The target was a ProQ/FINO family protein from Bradyrhizobium, possibly a single domain of it. Its binding site was a mostly helical surface with adjoining loops, where hydrophobic side chains lay among charged ones. The binder was a nanobody. All structures and binding effects described here were inferred by computation, and none was observed in an experiment.

Target sequence: MAGNILPTLRERWPEVFCSPPRPLAIGIITQLHGELYPREHAPNWEFSAHGRALASALAIWCSQREYFEACVTPRAPRYSLNGEACGEVTEHQAAFARASLARLDGLRPPT

Starting nanobody: QVQLVESGGGLVQPGRSLRLSCAASGYIKIILNAAWYRQAPGKQRELVASILFDGSAKYADSVKGRFTISRDNGKNTVYLQMNSLKPEDTAVYYCNVGFNEYWGQGTQVTVSS

Predicted structure:
């Protein structure tokens, strides 16, 4: 594995990988791959070492509780690498975020 | 301890459907990146379908339009809906989570008259 690339993403695109998190544009992994590895053109790049490292880092980022909280509202804007709004959270995607939050809450110890 | 348990395989006639399930437990809290692979006798394991953190899915050309990958984090489960099954789909099907990080033990699918 190419190692943990998430710190690099946060350093290069701080307005995209910000705190609190904002919903990311669908397909942002393709934009990131093109920026980081511009000479890789294989149609199955997602399964290369670089593609897997990107997908893993993005999964770590998107598994934050605060990321799901940003995604629970249908029509919340999504943001691309240039920091501009690009698409919206759909109702189906918001339901996925709510189910994910409920899963995380069910796994937390009671207080 | 992480466990992925596949189910839903079996023997079916060509043209029929099966739905495979892959239930996650243990340290797998949320399923974001997942895939289904298959391996037929004498062949290498091949990717069938994948789903990424953003919900986007990709399929092998041989299954496009017939198979659908999905996930349900309320049940911590990944699915493969397999329609219009062909004898060429006969294989052991494996669930994978986290891009080769976690694997199930496989479920046999046999498509035969």
């Amino acid at each position: 594995m190419a190692g943990n690339i998430l710190p690099t993403l946060r350093e290069r695109w701080p307005e995209v990988f910000c705190s609190p998190p904002r919903p990311l544009a669908i397909g942002i992994i393709t934009q990131l791959h093109g920026e980081l590895y511009p000479r890789e053109h294989a149609p199955n790049w997602e399964f290369s070492a670089h593609g897997r490292a990107l997908a893993s880092a993005l999964a770590i980022w998107c598994s934050q509780r605060e990321y799901f909280e940003a995604c629970v509202t249908p029509r919340a804007p999504r943001y691309s690498l240039n920091g501009e709004a690009c698409g919206e959270v759909t109702e189906h995607q918001a339901a996925f975020a709510r189910a994910s939050l409920a899963r995380l809450d069910g796994l937390r110890p009671p207080t | 301890q992480v466990q992925l348990v596949e189910s839903g395989g079996g023997l079916v006639q060509p043209g029929r459907s099966l739905r495979l399930s892959c239930a996650a437990s243990g340290y797998i809290k949320i399923i974001l990146n997942a895939a289904w692979y298959r391996q037929a006798p004498g062949k290498q394991r091949e990717l069938v379908a994948s789903i990424l953190f953003d919900g986007s899915a990709k399929y092998a050309d041989s299954v496009k339009g017939r198979f659908t990958i999905s996930r349900d984090n309320g049940k911590n489960t990944v699915y493969l809906q397999m329609n219009s099954l062909k004898p060429e789909d006969t294989a052991v099907y494996y669930c994978n989570v986290g891009f080769n990080e976690y694997w199930g033990q496989g479920t046999q699918v046999t498509v035969s008259s």

Residues are numbered sequentially along each chain, not by an antibody scheme. Each round placed mutations in the parent sequence, the best nanobody up to that point, and compared the variant with it.

Round 1 tested Lys29Gly+Leu52Phe, and with the pair in place, predicted binding fell sharply. Lys29, in CDR1, had lain against target Leu107 and made a backbone hydrogen bond to target Arg103. Glycine kept no stable contact, although binder Tyr27 picked up a backbone bond to that arginine. In CDR2, Leu52 had only grazed target Ile29 and Ala55, while phenylalanine rested on Ala55. Target Phe47 exchanged binder Phe99 for Lys58 as a partner. Neither mutation could be blamed alone.

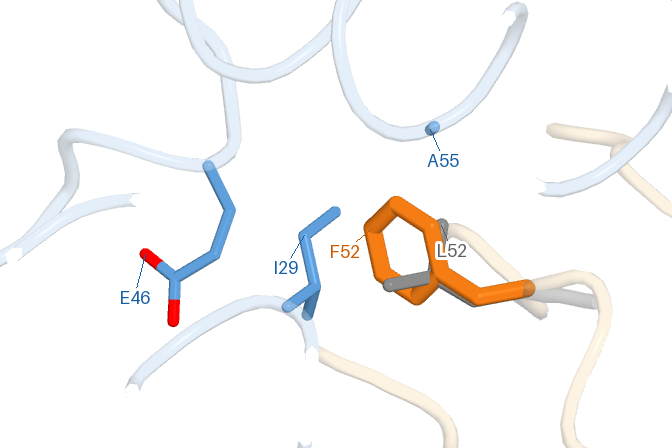
Leu52Phe near target Ile29, Glu46 and Ala55, with the old side chain gray, the new one orange and target residues blue. Only one of the repeated predictions is pictured each time, with dashes for its possible hydrogen bonds; a bond that most other predictions lack is treated as absent in the text.

Round 2 tested Leu32Phe, and predicted affinity went down steeply. Leu32, in CDR1, sat among target Ala59, Cys62, Ser63 and Phe96. The ring kept those neighbors and also reached target Phe68, so lost contact was not the explanation. A broad, rigid side chain may have fitted this pocket poorly.

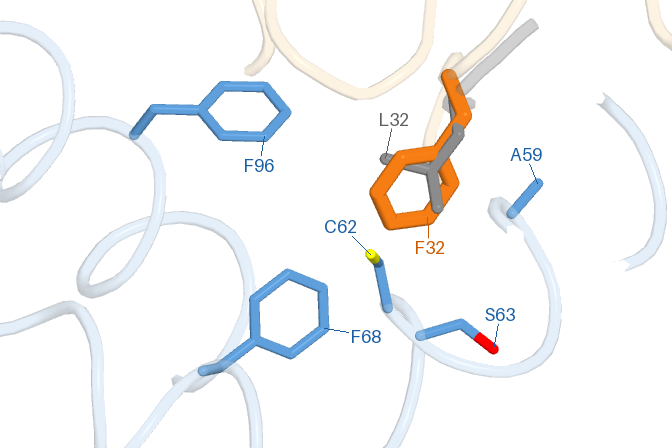
Leu32Phe among target Ala59, Cys62, Ser63, Phe68 and Phe96.

In round 3, modelled binding under Ile31Arg was severely impaired. Ile31, in CDR1, had merely brushed target Phe96, yet the arginine variant could not be placed reliably on the target. So slight a contact did not explain this; the isoleucine may have helped to shape its loop.

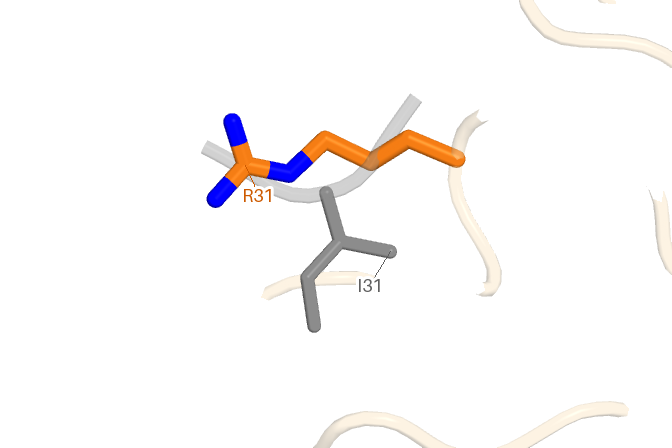
Ile31Arg, with no target residue close enough to be drawn.

In round 4's Leu32Pro+Leu52Phe variant, the predicted hold on the target was far weaker, and no dependable binding mode emerged. Proline restricts the backbone and has less reach than leucine, which could have disturbed the pocket around binder position 32, but its effect was not separated from that of the CDR2 mutation.

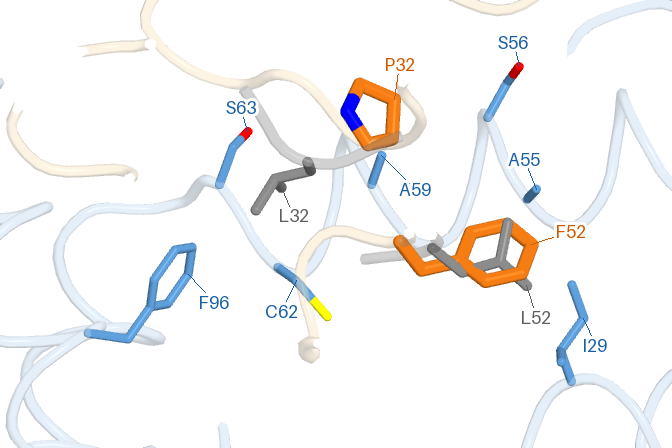
Leu32Pro+Leu52Phe laid onto the parent's pose, near target Ile29, Ala55, Ala59, Cys62 and Phe96.

Round 5 brought Asn33Thr and a large loss in computed affinity, with the binder's position left uncertain. Asn33, in CDR1, had touched target Ala55 and hydrogen-bonded to its backbone. Threonine is also polar, but it is shorter and branched, and probably could not reproduce the amide's geometry.

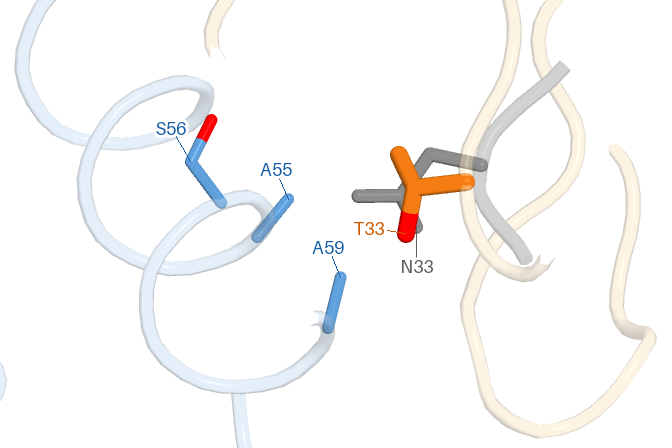
Asn33Thr beside target Ala55, Ser56 and Ala59.

With Leu32Tyr+Leu52Arg in place in round 6, predicted binding dropped heavily. No trustworthy complex was available to show new contacts. The pair put a bulky ring where leucine had met target Ala59 and Cys62, and a charge where the other leucine had skimmed target Ile29 and Ala55. Either could have been costly.

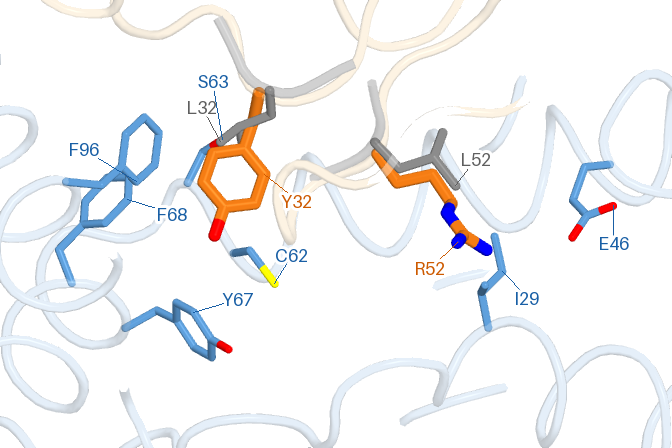
Leu32Tyr+Leu52Arg near target Ile29, Glu46, Cys62, Tyr67, Phe68 and Phe96.

In round 7, predicted affinity for the Asn100Gly variant stayed about the same. Asn100, in CDR3, had made only glancing contact with target Arg52, and glycine made none that persisted. The side chain apparently contributed little, and the mutation was not carried forward.

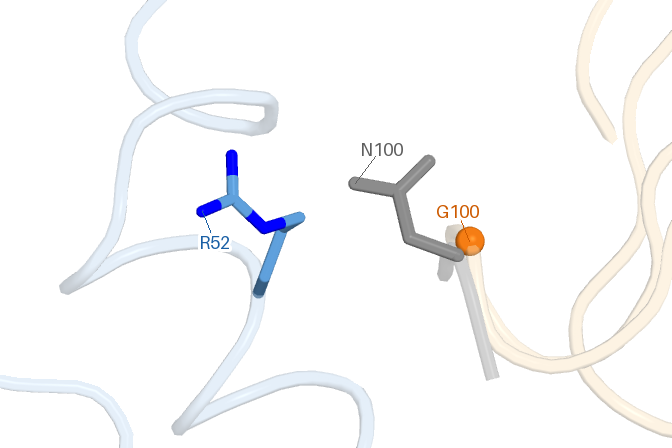
Asn100Gly beside target Arg52.

Computed binding under Ile31Gln+Leu32Trp, in round 8, was greatly impaired, and the variant found no convincing placement. Tryptophan was much larger than the leucine that had nestled against target Cys62 and Phe96, while glutamine made the neighboring binder position polar. Both positions had already proved sensitive on their own.

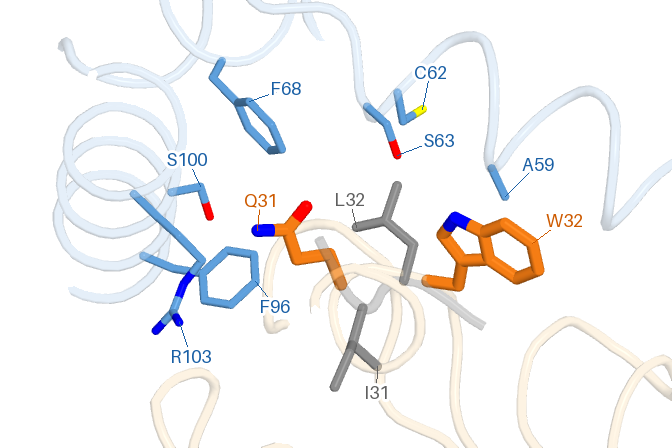
Ile31Gln+Leu32Trp near target Ala59, Cys62, Phe68, Phe96, Ser100 and Arg103.

In the Leu32Tyr+Phe99Tyr variant of round 9, the modelled hold was much weaker, with no reliable pose. Phe99, in CDR3, had rested against target Phe47, Arg52 and Ala55, and tyrosine added a hydroxyl to that ring. Its effect remained unknown, since an aromatic residue at binder position 32 might have caused the whole loss.

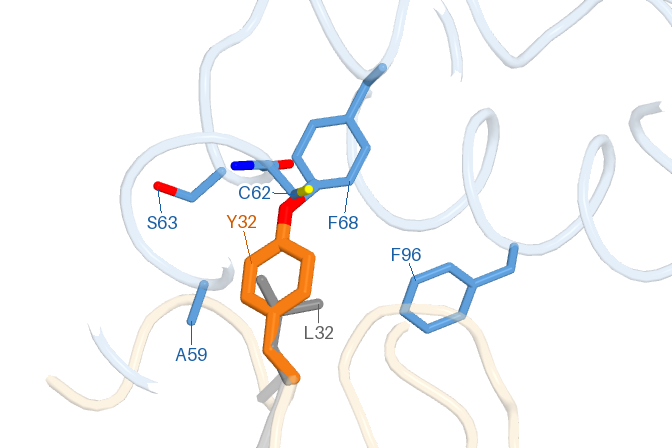
Leu32Tyr among target Ala59, Cys62, Ser63, Phe68 and Phe96.

Round 10 tried Leu52Trp and gave a loss in predicted affinity. Where leucine had scarcely met the target, tryptophan lay against its Ile29, Glu46, Phe47 and Ala55. However, binder Phe99 lost its contact with target Phe47, suggesting that the large indole gained ground at a neighbor's expense.

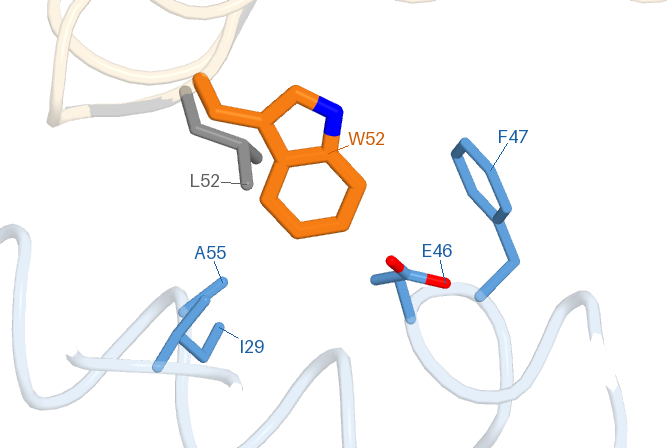
Leu52Trp among target Ile29, Glu46, Phe47 and Ala55.

Round 11 combined Leu32Tyr+Phe53Leu, and with both present, computed binding fell a long way. Phe53, in CDR2, had covered a hydrophobic patch formed by target Ile29, Leu58, Ala59 and Cys62, adjoining the pocket of binder Leu32. The pair enlarged one side chain and shrank the other, with no sign of compensation: the complex could not be modelled with confidence.

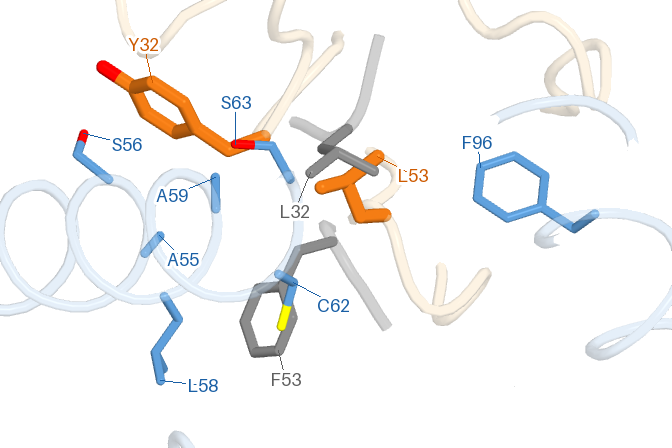
Leu32Tyr+Phe53Leu laid onto the parent's pose, near target Ala55, Leu58, Ala59, Cys62 and Phe96.

Round 12 took Phe53Leu alone, and predicted affinity went down markedly, again without a credible pose. Leucine preserved the hydrophobic character of the position, so the patch around target Leu58 seemed to need the size or flat face of the ring as well.

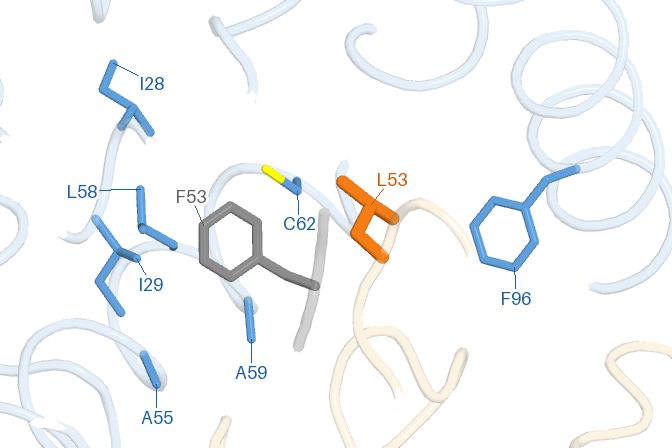
Phe53Leu near target Ile29, Ala55, Leu58, Ala59 and Cys62.

In round 13, modelled binding under Leu32Met was improved. Methionine touched the same target residues as leucine: Ala59, Cys62, Ser63 and Phe96. The contacts therefore did not account for the gain, but a slender, flexible chain may have settled into a pocket that suited rings and proline poorly. This variant became the parent sequence.

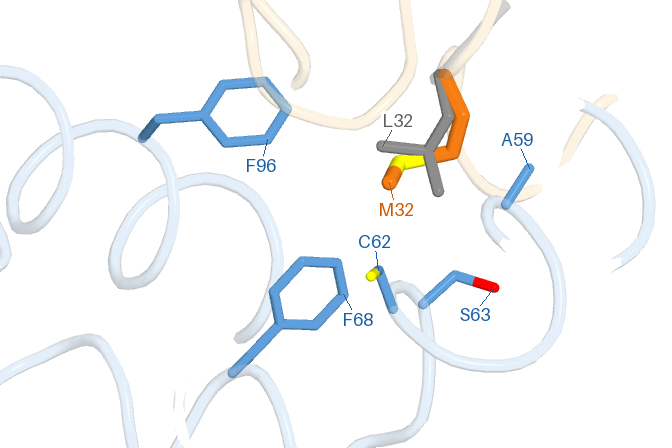
Leu32Met among target Ala59, Cys62, Ser63, Phe68 and Phe96.

In round 14's Leu52Ala+Phe99Trp variant, the predicted hold was far weaker than that of the new parent. Binder Leu52 had leaned on target Ile29, whereas alanine made no lasting contact, and binder Phe53 lost touch with that isoleucine too. Trp99 kept target Phe47 and Arg52 but gave up Ala55. Packing thinned around both mutations, so the cost could not be assigned to one.

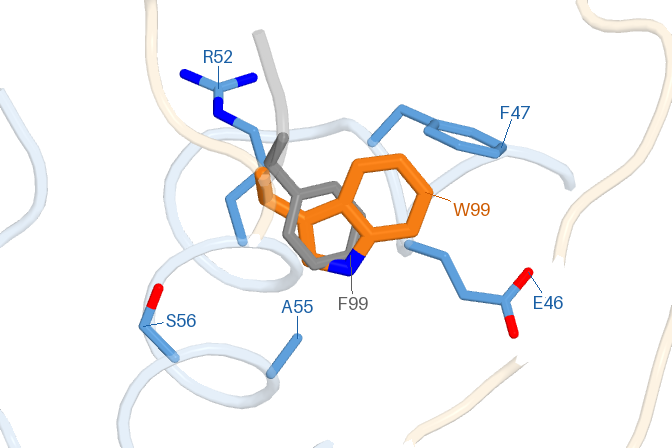
Phe99Trp near target Glu46, Phe47, Arg52, Ala55 and Ser56.

Round 15 isolated Lys29Gly, which showed a loss in computed affinity. The backbone bond to target Arg103 and the packing on target Leu107 dwindled to faint contacts, and a new backbone bond from binder Tyr27 to that arginine did not make up for them. Lysine probably supplied a useful hydrocarbon stem and a less mobile backbone.

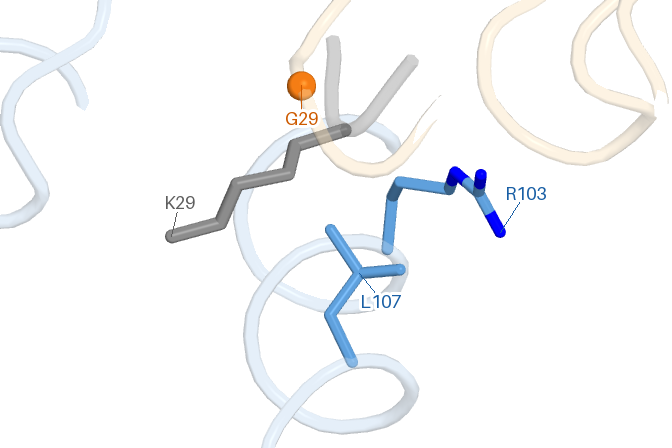
Lys29Gly beside target Arg103 and Leu107.

With Phe53Met+Asp54Leu in place in round 16, predicted binding fell substantially. Of the ring's former patch, methionine retained only target Cys62. Asp54, in CDR2, had touched target Ile26 and hydrogen-bonded to the backbone of target Gly27. Leucine bonded to that glycine through its own backbone and lay on target Leu24, Ile28 and Cys62. Binder Leu52 reached target Glu46, while framework Asn73 lost its bond to target Ser100. Removing the ring was a plausible cause, given round 12, though it was not isolated here.

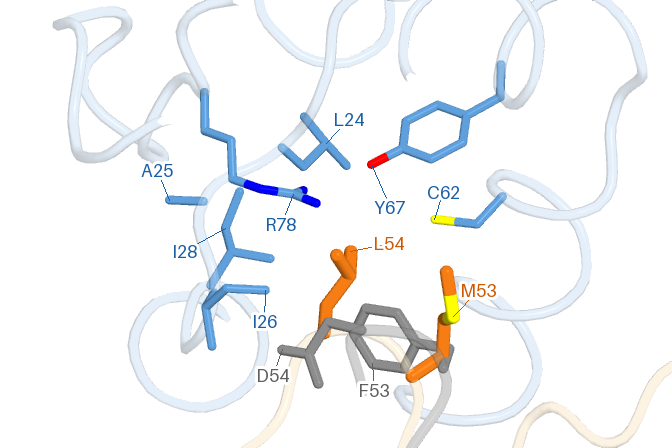
Phe53Met+Asp54Leu near target Leu24, Ile26, Ile28 and Cys62.

In round 17, predicted affinity for the Ile30Leu+Leu52Phe variant went up. In CDR1, Leu30 kept isoleucine's contacts with target Phe68, Ser100, Arg103 and Leu104 and added target Ser63, while binder Met32 now reached target Phe68. Phe52 left target Ile29 for Glu46 and Phe47 and, unlike tryptophan, did so with binder Phe99 still on that ring. Closer packing in either loop could have produced the gain. Both mutations were kept, and the earlier losses with Leu52Phe may have owed much to its companion mutations.

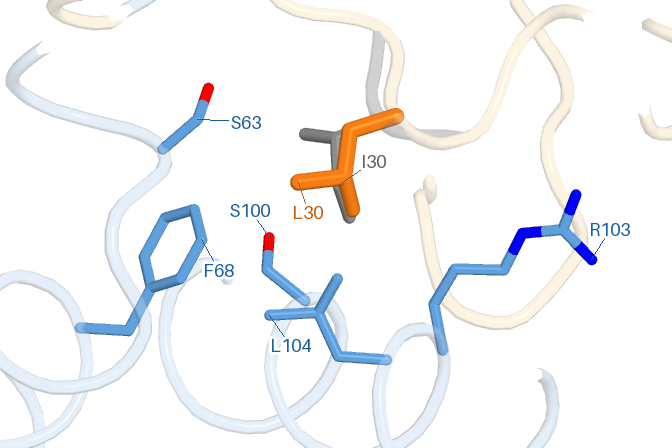
Ile30Leu among target Ser63, Phe68, Ser100, Arg103 and Leu104.

The best design overall was thus Ile30Leu+Leu32Met+Leu52Phe. Its predicted binding was far better than that of the starting nanobody, and its interface was modelled with confidence.

Final nanobody: QVQLVESGGGLVQPGRSLRLSCAASGYIKLIMNAAWYRQAPGKQRELVASIFFDGSAKYADSVKGRFTISRDNGKNTVYLQMNSLKPEDTAVYYCNVGFNEYWGQGTQVTVSS

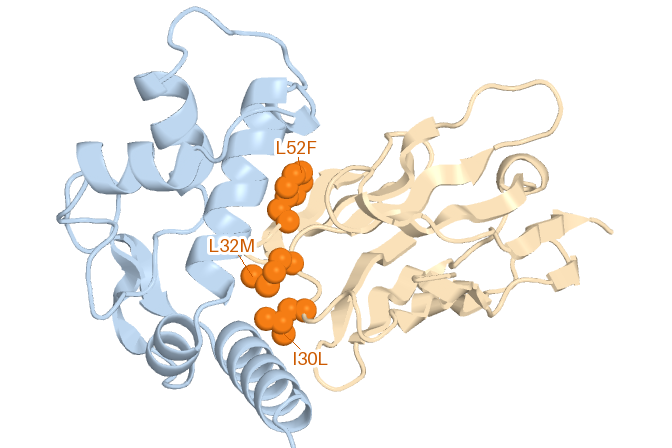
The final complex, with the target pale blue, the binder pale orange and the side chains that differ from the start as orange spheres.

The predictions favored a close hydrophobic fit over sheer bulk. In the binder's CDR1, that meant flexible methionine at 32 against target Ala59, Cys62, Phe68 and Phe96, an aliphatic residue at 30 near target Phe68 and Leu104, and isoleucine left at 31. They also favored phenylalanine at binder position 53 over the patch around target Leu58. Target Phe47 was flanked by binder Phe99 and Phe52, the latter favored only in company with Leu30.

Polar anchors surrounded this core. The models preferred binder Asn33 bonded to the backbone of target Ala55, and binder Lys29 against target Arg103 and Leu107. The best design also retained binder Asp54's bond to target Gly27, Asn73's bond to target Ser100 and Lys58's salt bridge with target Glu46, although none was tested alone.

On the binder, the predictions argued against rings at 32, tryptophan at 52, loss of the ring at 53, glycine at 29, arginine at 31 and threonine at 33. Touching more of the target was not enough by itself, and the favored side chains were those that appeared to fill their space without displacing a neighbor.